The surface that this binder covered on the bacterial ribonuclease VapC was made of helices and a short loop, with nonpolar side chains lying among charged and polar ones. The binder was a helical miniprotein of 76 residues.

Target sequence: MIILDTNIVSQLMTKPDAVALAWLDRQPWTSLWTTAITVLEIRSGLAIMPGGRRQSDRKAAFDRLIEKNFESRILPFDHAAAEETASLIGARKRAGRPGDLRDAMISGIALAQRATLATRNVRHFDDLTVPVVDPWHA

Starting binder sequence: ETEEEFFQRLFEEFAEEVKRSGKSLRKAFVDFIKEQGLEGDLKAWAFGIRFIRDNILDGDEEAYEEFLHQSADDDQ

The predicted pose of the binder on its target:
């Protein structure tokens, strides 16, 4: 199980990068997941955009990506993820390194699932006990 | 017809077009994906990249790395 962070999902829906796609294609497609947190981030970003063709095209692109490529493999932010997220927030605060709440929530999902997290921002997640990979440098 | 068989047949057409077009391989690939209405299909993009590696650039690792990284680095 590999969870793609919001940044990677955004990249794939707007301008597919050949290096990242080559890496994704080496994985079983059924092992690739996104999260309800990523859906929240992308959908809320679309809701803020001015209405028009650019917004409609991005909405359609995200809808296709979810339905066709992820086949609705979206991990929920459930009770187990909330417990892991709370522990991570506490540990980061004690280390003097508070972070973005949504990054912590995606991390909590990955920890609860014991899943690999794929992200371009590997140093933001250097305190996780699950693998963290950058598809551009994997 | 499976999805893989469909993509194989489709990208064999792409290979014939590239021979005639004189465009750069990158531009020809992006244009072909758009013409087929496949811009939003990650599996089509991924299959096409693998097809290019194996059937168009056949063993030219330098050309393949250039193809991969040119498309990644152009906006950075």

Nobody measured binding here: every structure and effect we will discuss came from a structure prediction model.

At the start, the binder's third helix made most of the contacts, through L42, K43, W45, A46, I49 and R50, joined by L68 and H69 from its fourth. Each variant was built on, and compared with, the best design so far, which we will call the parent sequence. All substitutions were in the binder.

## Variant 1: R50->W

In the prediction, R50->W, in the third helix, seemed to hurt binding badly. The arginine had formed a salt bridge with target D25, and with tryptophan the binder could not be placed reliably. A bulky, neutral ring was presumably a poor replacement for a positive charge facing a carboxylate.

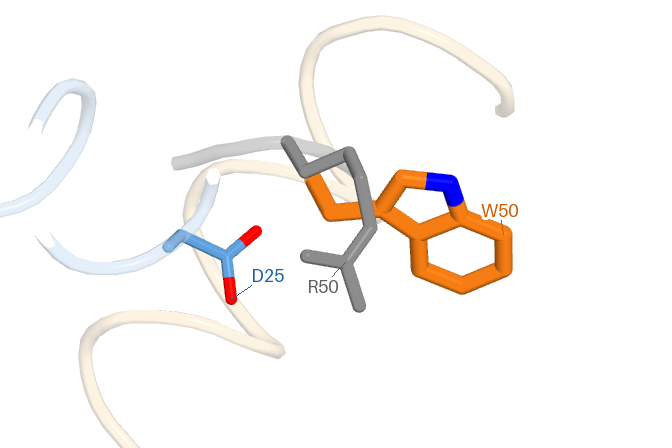
R50->W beside target D25, with the old side chain in gray, the new one in orange and the target's residues in blue. These views use one predicted model apiece and draw its polar contacts as dashes; only those that persist from model to model count as bonds in the text.

## Variant 2: I49->Q

With I49->Q, one position earlier, predicted engagement with the target intensified. Isoleucine had rested against target A18 and L21. Glutamine kept the A18 contact and hydrogen-bonded to that residue's backbone, which a hydrocarbon side chain cannot do, and this may have anchored the helix.

Elsewhere, binder A46 met target L21 and binder L68 met target A22, while binder L42 and W45 let go of target L65 and L21, respectively. This variant became the parent sequence.

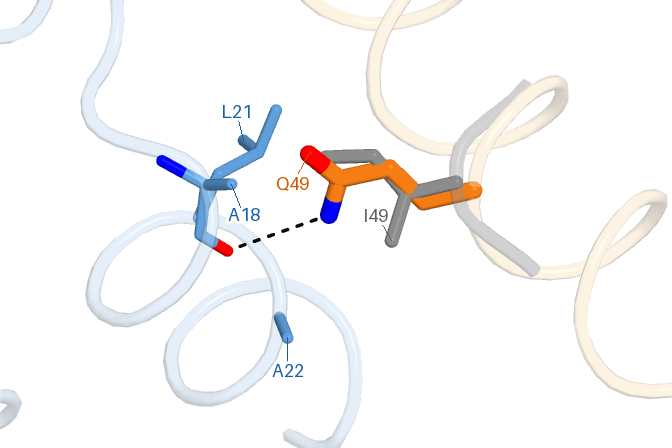
I49->Q with target A18, L21 and A22.

## Variant 3: L42->T

The L42->T variant, altered early in the third helix, was predicted to bind worse. Leucine had nestled among target L12, P16, L21, W29 and N69. The smaller threonine hydrogen-bonded to the backbone of target L12 and lay against L65 and N69. In this background, the new bond apparently did not repay the lost nonpolar contact.

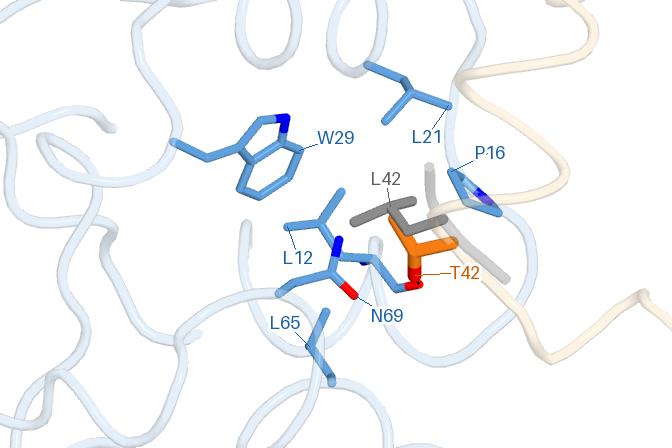
L42->T among target L12, P16, L21, W29, L65 and N69.

## Variant 4: L42->F, A46->V, S71->D, D75->I

Together, L42->F, A46->V, S71->D and D75->I seemed to hurt modelled binding greatly. Phenylalanine reached target L32 and L65 but left P16 and L21, while valine kept alanine's partners, target L21 and D25. In the binder's tail, position 71 still had no lasting contact, and position 75 lost a faint one with target K15.

New hydrogen bonds also appeared, so the contacts did not readily explain the loss, and no single substitution could be blamed.

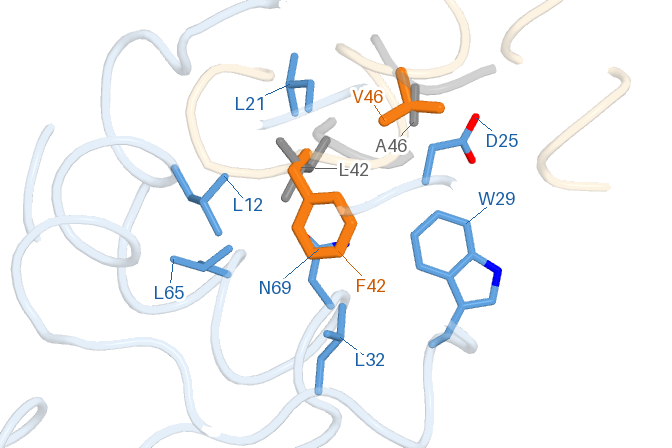
L42->F and A46->V with target L12, L21, D25, W29, L32, L65 and N69.

## Variant 5: K43->V

With K43->V, in the third helix, computed engagement faded sharply. Lysine's long chain had lain against target W29, whereas valine only grazed target N69. Valine may have been too short to reach a partner, and its branching near the backbone also tends to suit helices poorly.

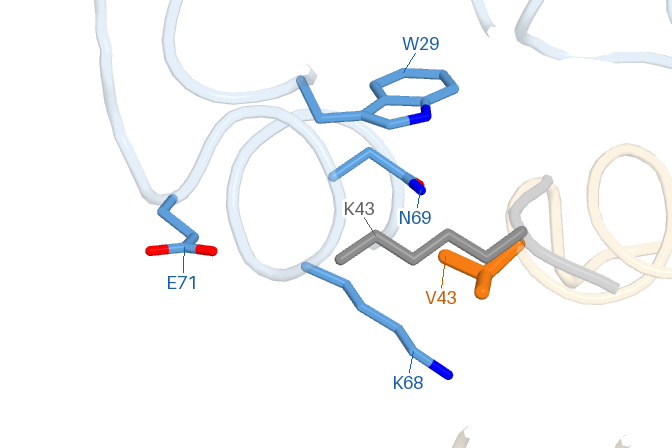
K43->V near target W29, K68, N69 and E71.

## Variant 6: S24->T, E66->R, S71->D, A72->P

The variant carrying S24->T, E66->R, S71->D and A72->P was predicted to bind about as well as the parent sequence. None of these positions, 66 in the fourth helix and the rest in loops, had held a persistent contact. Afterwards only the proline did, against target K15. That brought no evident net gain, and the set was not kept.

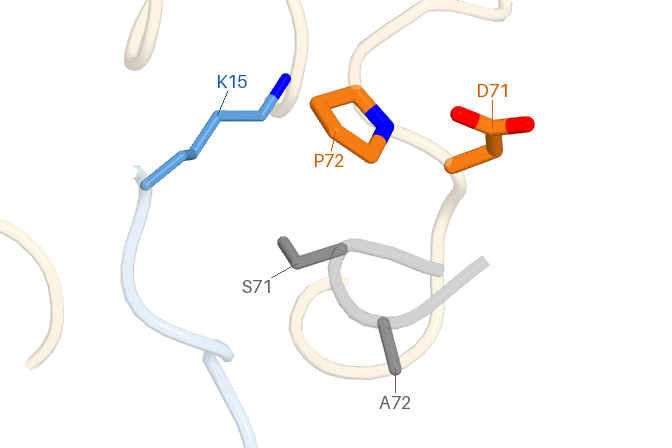
A72->P and S71->D near target K15, with the old binder laid onto the new pose.

## Variant 7: L42->R

L42->R seemed to do severe harm to predicted binding. Leucine had occupied the largely nonpolar patch around target L12, L21 and W29, and with arginine no dependable arrangement emerged. Burying a long, charged side chain there was probably too costly.

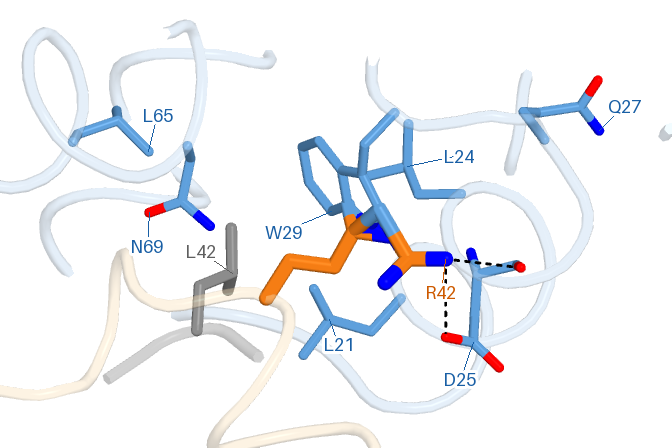
L42->R with target L21, D25, W29, L65 and N69.

## Variant 8: L42->Q

Expected engagement fell steeply with L42->Q. Leucine's fit in that same patch gave way to an uncertain placement of the whole binder. Since glutamine is neutral, charge was unlikely to be the only difficulty at this position: a flexible polar amide also appeared ill suited to it.

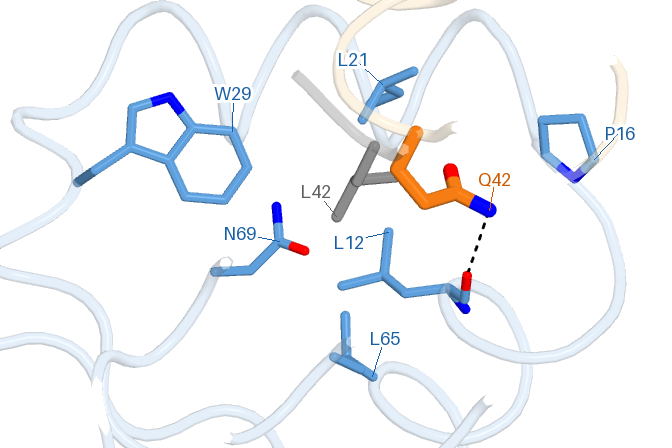
L42->Q among target L12, P16, L21, W29, L65 and N69.

## Variant 9: K43->H

The K43->H variant bound about as well in the model. Lysine's contact with target W29 was exchanged for histidine lying against target K68 and hydrogen-bonding to N69. Set beside valine, this suggested that the position could change partners, provided its side chain still engaged something. The parent sequence retained lysine.

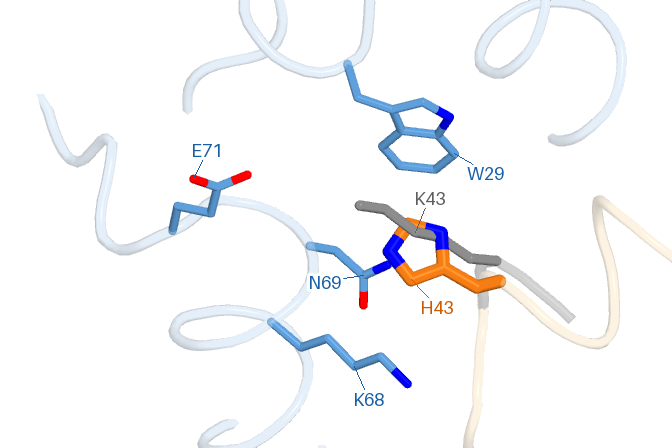
K43->H near target W29, K68, N69 and E71.

## Variant 10: A46->R

A46->R, in the third helix, appeared highly damaging to computed binding. Alanine had sat against target L21 and D25, and with arginine the model could not settle on a complex. A nearby aspartate might sound inviting for a positive charge, but there was probably too little room where a methyl group had been.

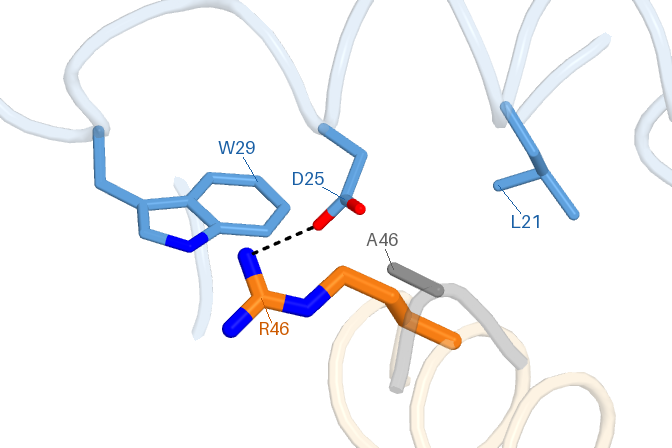
A46->R facing target L21, D25 and W29.

## Variant 11: K34->E

With K34->E, in the second helix, predicted engagement grew stronger. Lysine had made no sustained contact, whereas glutamate formed a salt bridge with K15 in the target's loop. Reversing the charge plausibly turned an unhelpful neighbour of that lysine into a partner. This variant became the parent sequence, now carrying Q49 and E34.

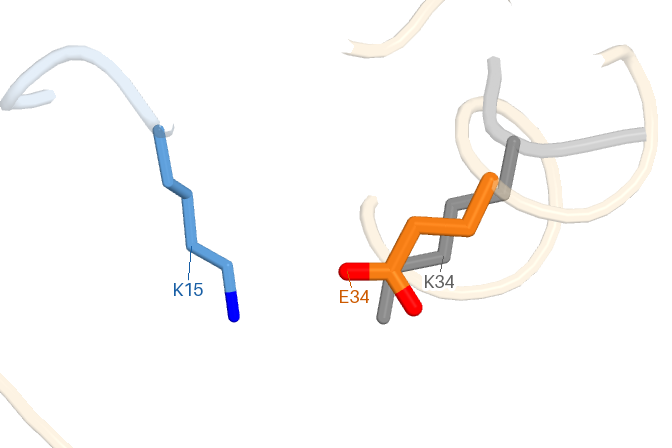
K34->E beside target K15.

## Variant 12: E3->D

The E3->D variant, changed in the first helix, was expected to bind much as before. Glutamate had only brushed target K68, and the shorter aspartate had no regular partner. So marginal a contact probably contributed little, and the substitution was not carried forward.

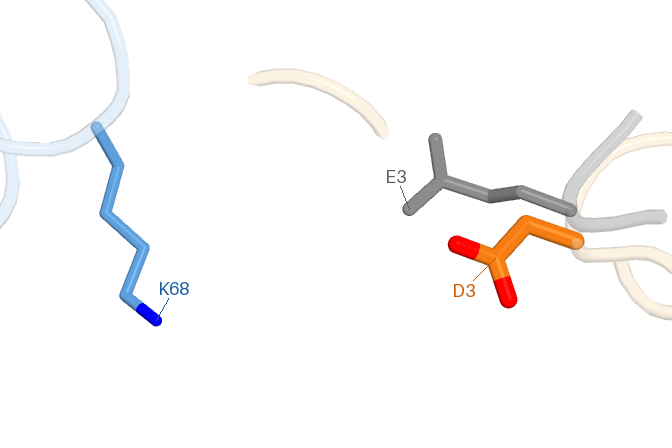
E3->D and target K68.

## Variant 13: R50->K

R50->K seemed to hurt predicted binding. Lysine preserved the salt bridge with target D25, and binder K43 picked up a contact with target W29, so the contacts alone did not explain the decline. Arginine's broad guanidinium group may have met the carboxylate with better geometry than lysine's single amine.

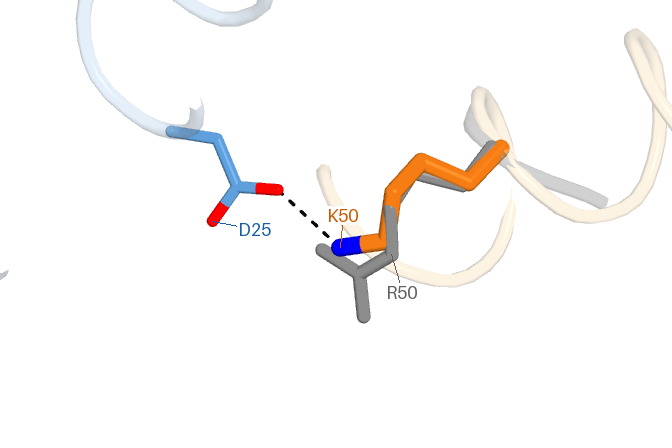
R50->K beside target D25.

## Variant 14: R26->D, L42->D, E66->R, L68->F

With R26->D, L42->D, E66->R and L68->F, modelled engagement weakened drastically, and no trustworthy complex remained. Previously, binder R26 had skimmed target P16 and A18 from the second helix, binder L42 had occupied the nonpolar patch, binder L68 had met target A18 and A22, and binder E66 had lacked a partner.

Aspartate at 42 was a natural suspect, given arginine and glutamine there, but this variant did not isolate it.

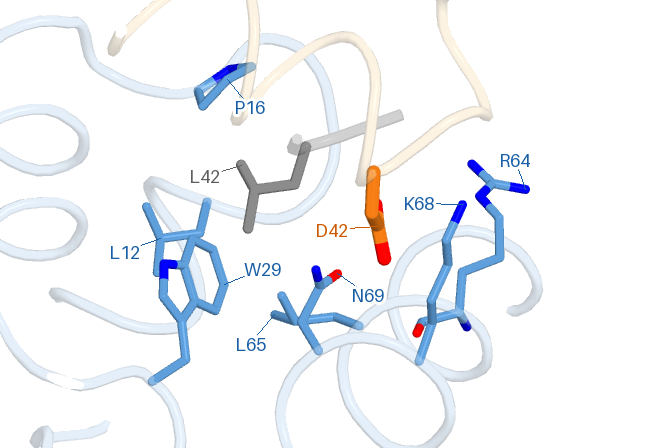
L42->D among target L12, P16, W29, L65 and N69, with the variant laid onto the earlier design's pose.

## Variant 15: R26->D, Q49->N, D74->P, D75->Y

The variant combining R26->D, Q49->N, D74->P and D75->Y was predicted to bind far worse, and the binder shifted on the target. Asparagine, one carbon shorter than glutamine, lost the hydrogen bond to the backbone of target A18 and scarcely reached A18 or L21.

Target K15 gained a salt bridge with binder D26 but lost those with binder E34 and D75. Neither new tail residue held a contact. Shorter reach at 49 and rearranged charges could both have contributed.

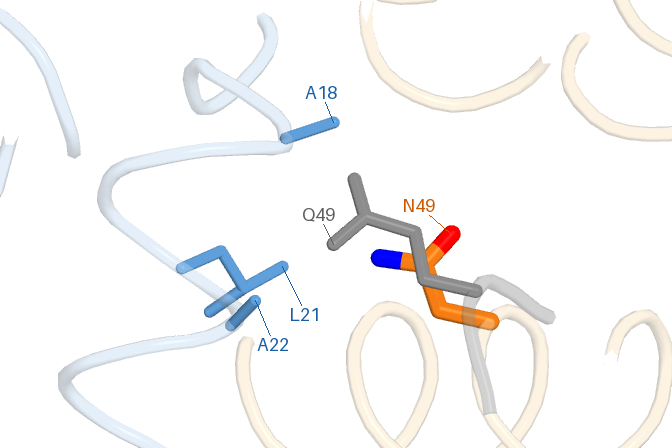
Q49->N with target A18, L21 and A22.

## Variant 16: V18->S, L42->T, S71->D, A72->P

Together, V18->S, L42->T, S71->D and A72->P seemed to help predicted binding. Threonine gave up leucine's contacts with target P16, L21 and W29, hydrogen-bonded to the backbone of L12, and rested on L65 and N69. Binder position 18, in the first helix, and tail positions 71 and 72 had no stable contact before or after.

Nearby, binder E39 gained a backbone-to-backbone hydrogen bond with target K15, and binder D41 and K43 met target R64 and K68, respectively, while binder A46 left target D25.

Threonine alone had fared worse in an earlier parent sequence lacking E34, so its effect may have depended on context, or its companions may have outweighed a cost. All four substitutions passed into the parent sequence.

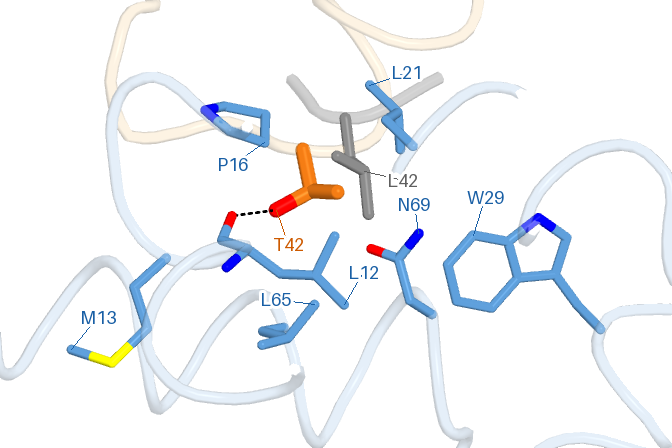
L42->T among target L12, M13, P16, L21, W29, L65 and N69.

## Variant 17: E34->A, E39->P, A46->V, Q49->H

With E34->A, E39->P, A46->V and Q49->H, computed engagement dropped heavily, leaving the binder's position unresolved. Alanine could not keep the salt bridge to target K15, and proline constrained a loop backbone that had bonded to the same residue. Valine added bulk against target L21, and histidine replaced the amide bonded to target A18. Any of these might have mattered.

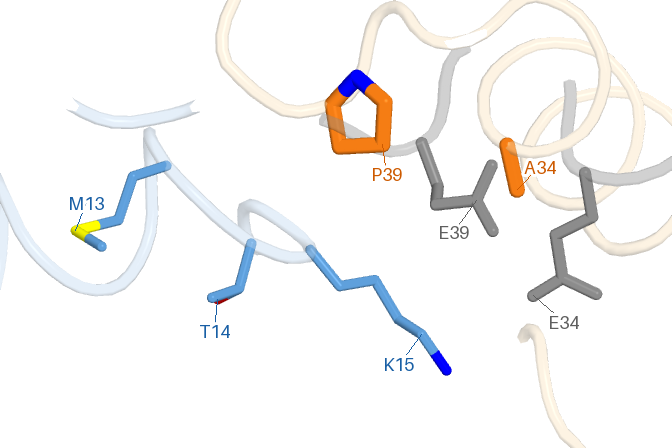
E39->P and E34->A near target M13, T14 and K15.

## Variant 18: Q49->L

The Q49->L variant was predicted to bind far worse, with no convincing placement on the target. Leucine is close to glutamine in size, but its side chain cannot hydrogen-bond to the backbone of target A18. Together with the starting isoleucine, this suggested that the polar tip mattered more here than nonpolar bulk.

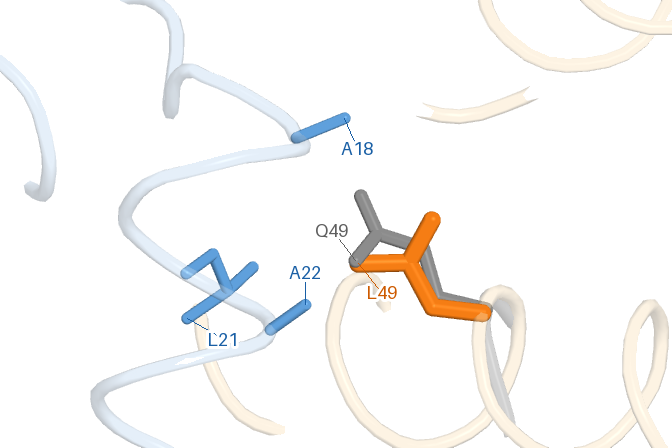
Q49->L with target A18, L21 and A22.

## What the predictions favored

The best design was variant 16, carrying V18->S, K34->E, L42->T, I49->Q, S71->D and A72->P. It was predicted to bind far better than the starting design, and its interface was modelled with confidence.

Final binder sequence: ETEEEFFQRLFEEFAEESKRSGKSLRKAFVDFIEEQGLEGDTKAWAFGQRFIRDNILDGDEEAYEEFLHQDPDDDQ

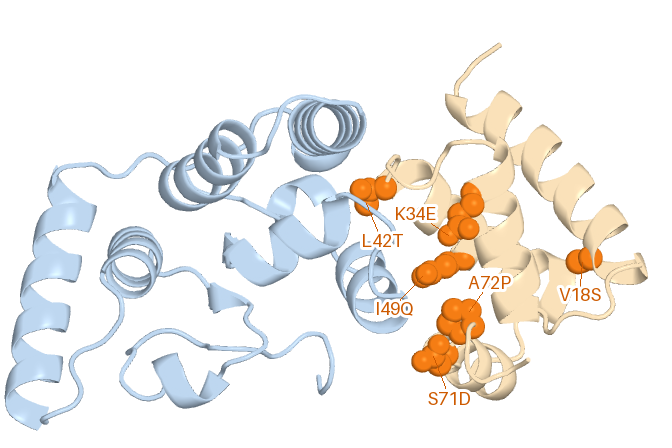
The whole final complex, with the target in pale blue, the binder in pale orange and the side chains that differ from the start as orange spheres.

So what did this target want? The predictions favored an interface carried by the binder's third helix: glutamine at 49 to reach the backbone of target A18, arginine at 50 to pair with target D25, and a small alanine at 46 against target L21. Position 42 took leucine or, in the final combination, threonine bonded to the backbone of target L12. Position 43 accepted lysine or histidine.

Around that core, they favored glutamate at 34 opposite target K15. The final model also had binder loop residues 39 to 41 contacting target K15 and R64, binder W45 on target K15 and P16, binder E65 paired with target R26, and binder L68 and H69 covering target A18, A22 and V19, although none of those binder positions was tested alone.

The predictions argued against arginine or glutamine at 42, valine at 43, arginine at 46, a nonpolar side chain at 49, and replacing the arginine at 50 with tryptophan or even lysine.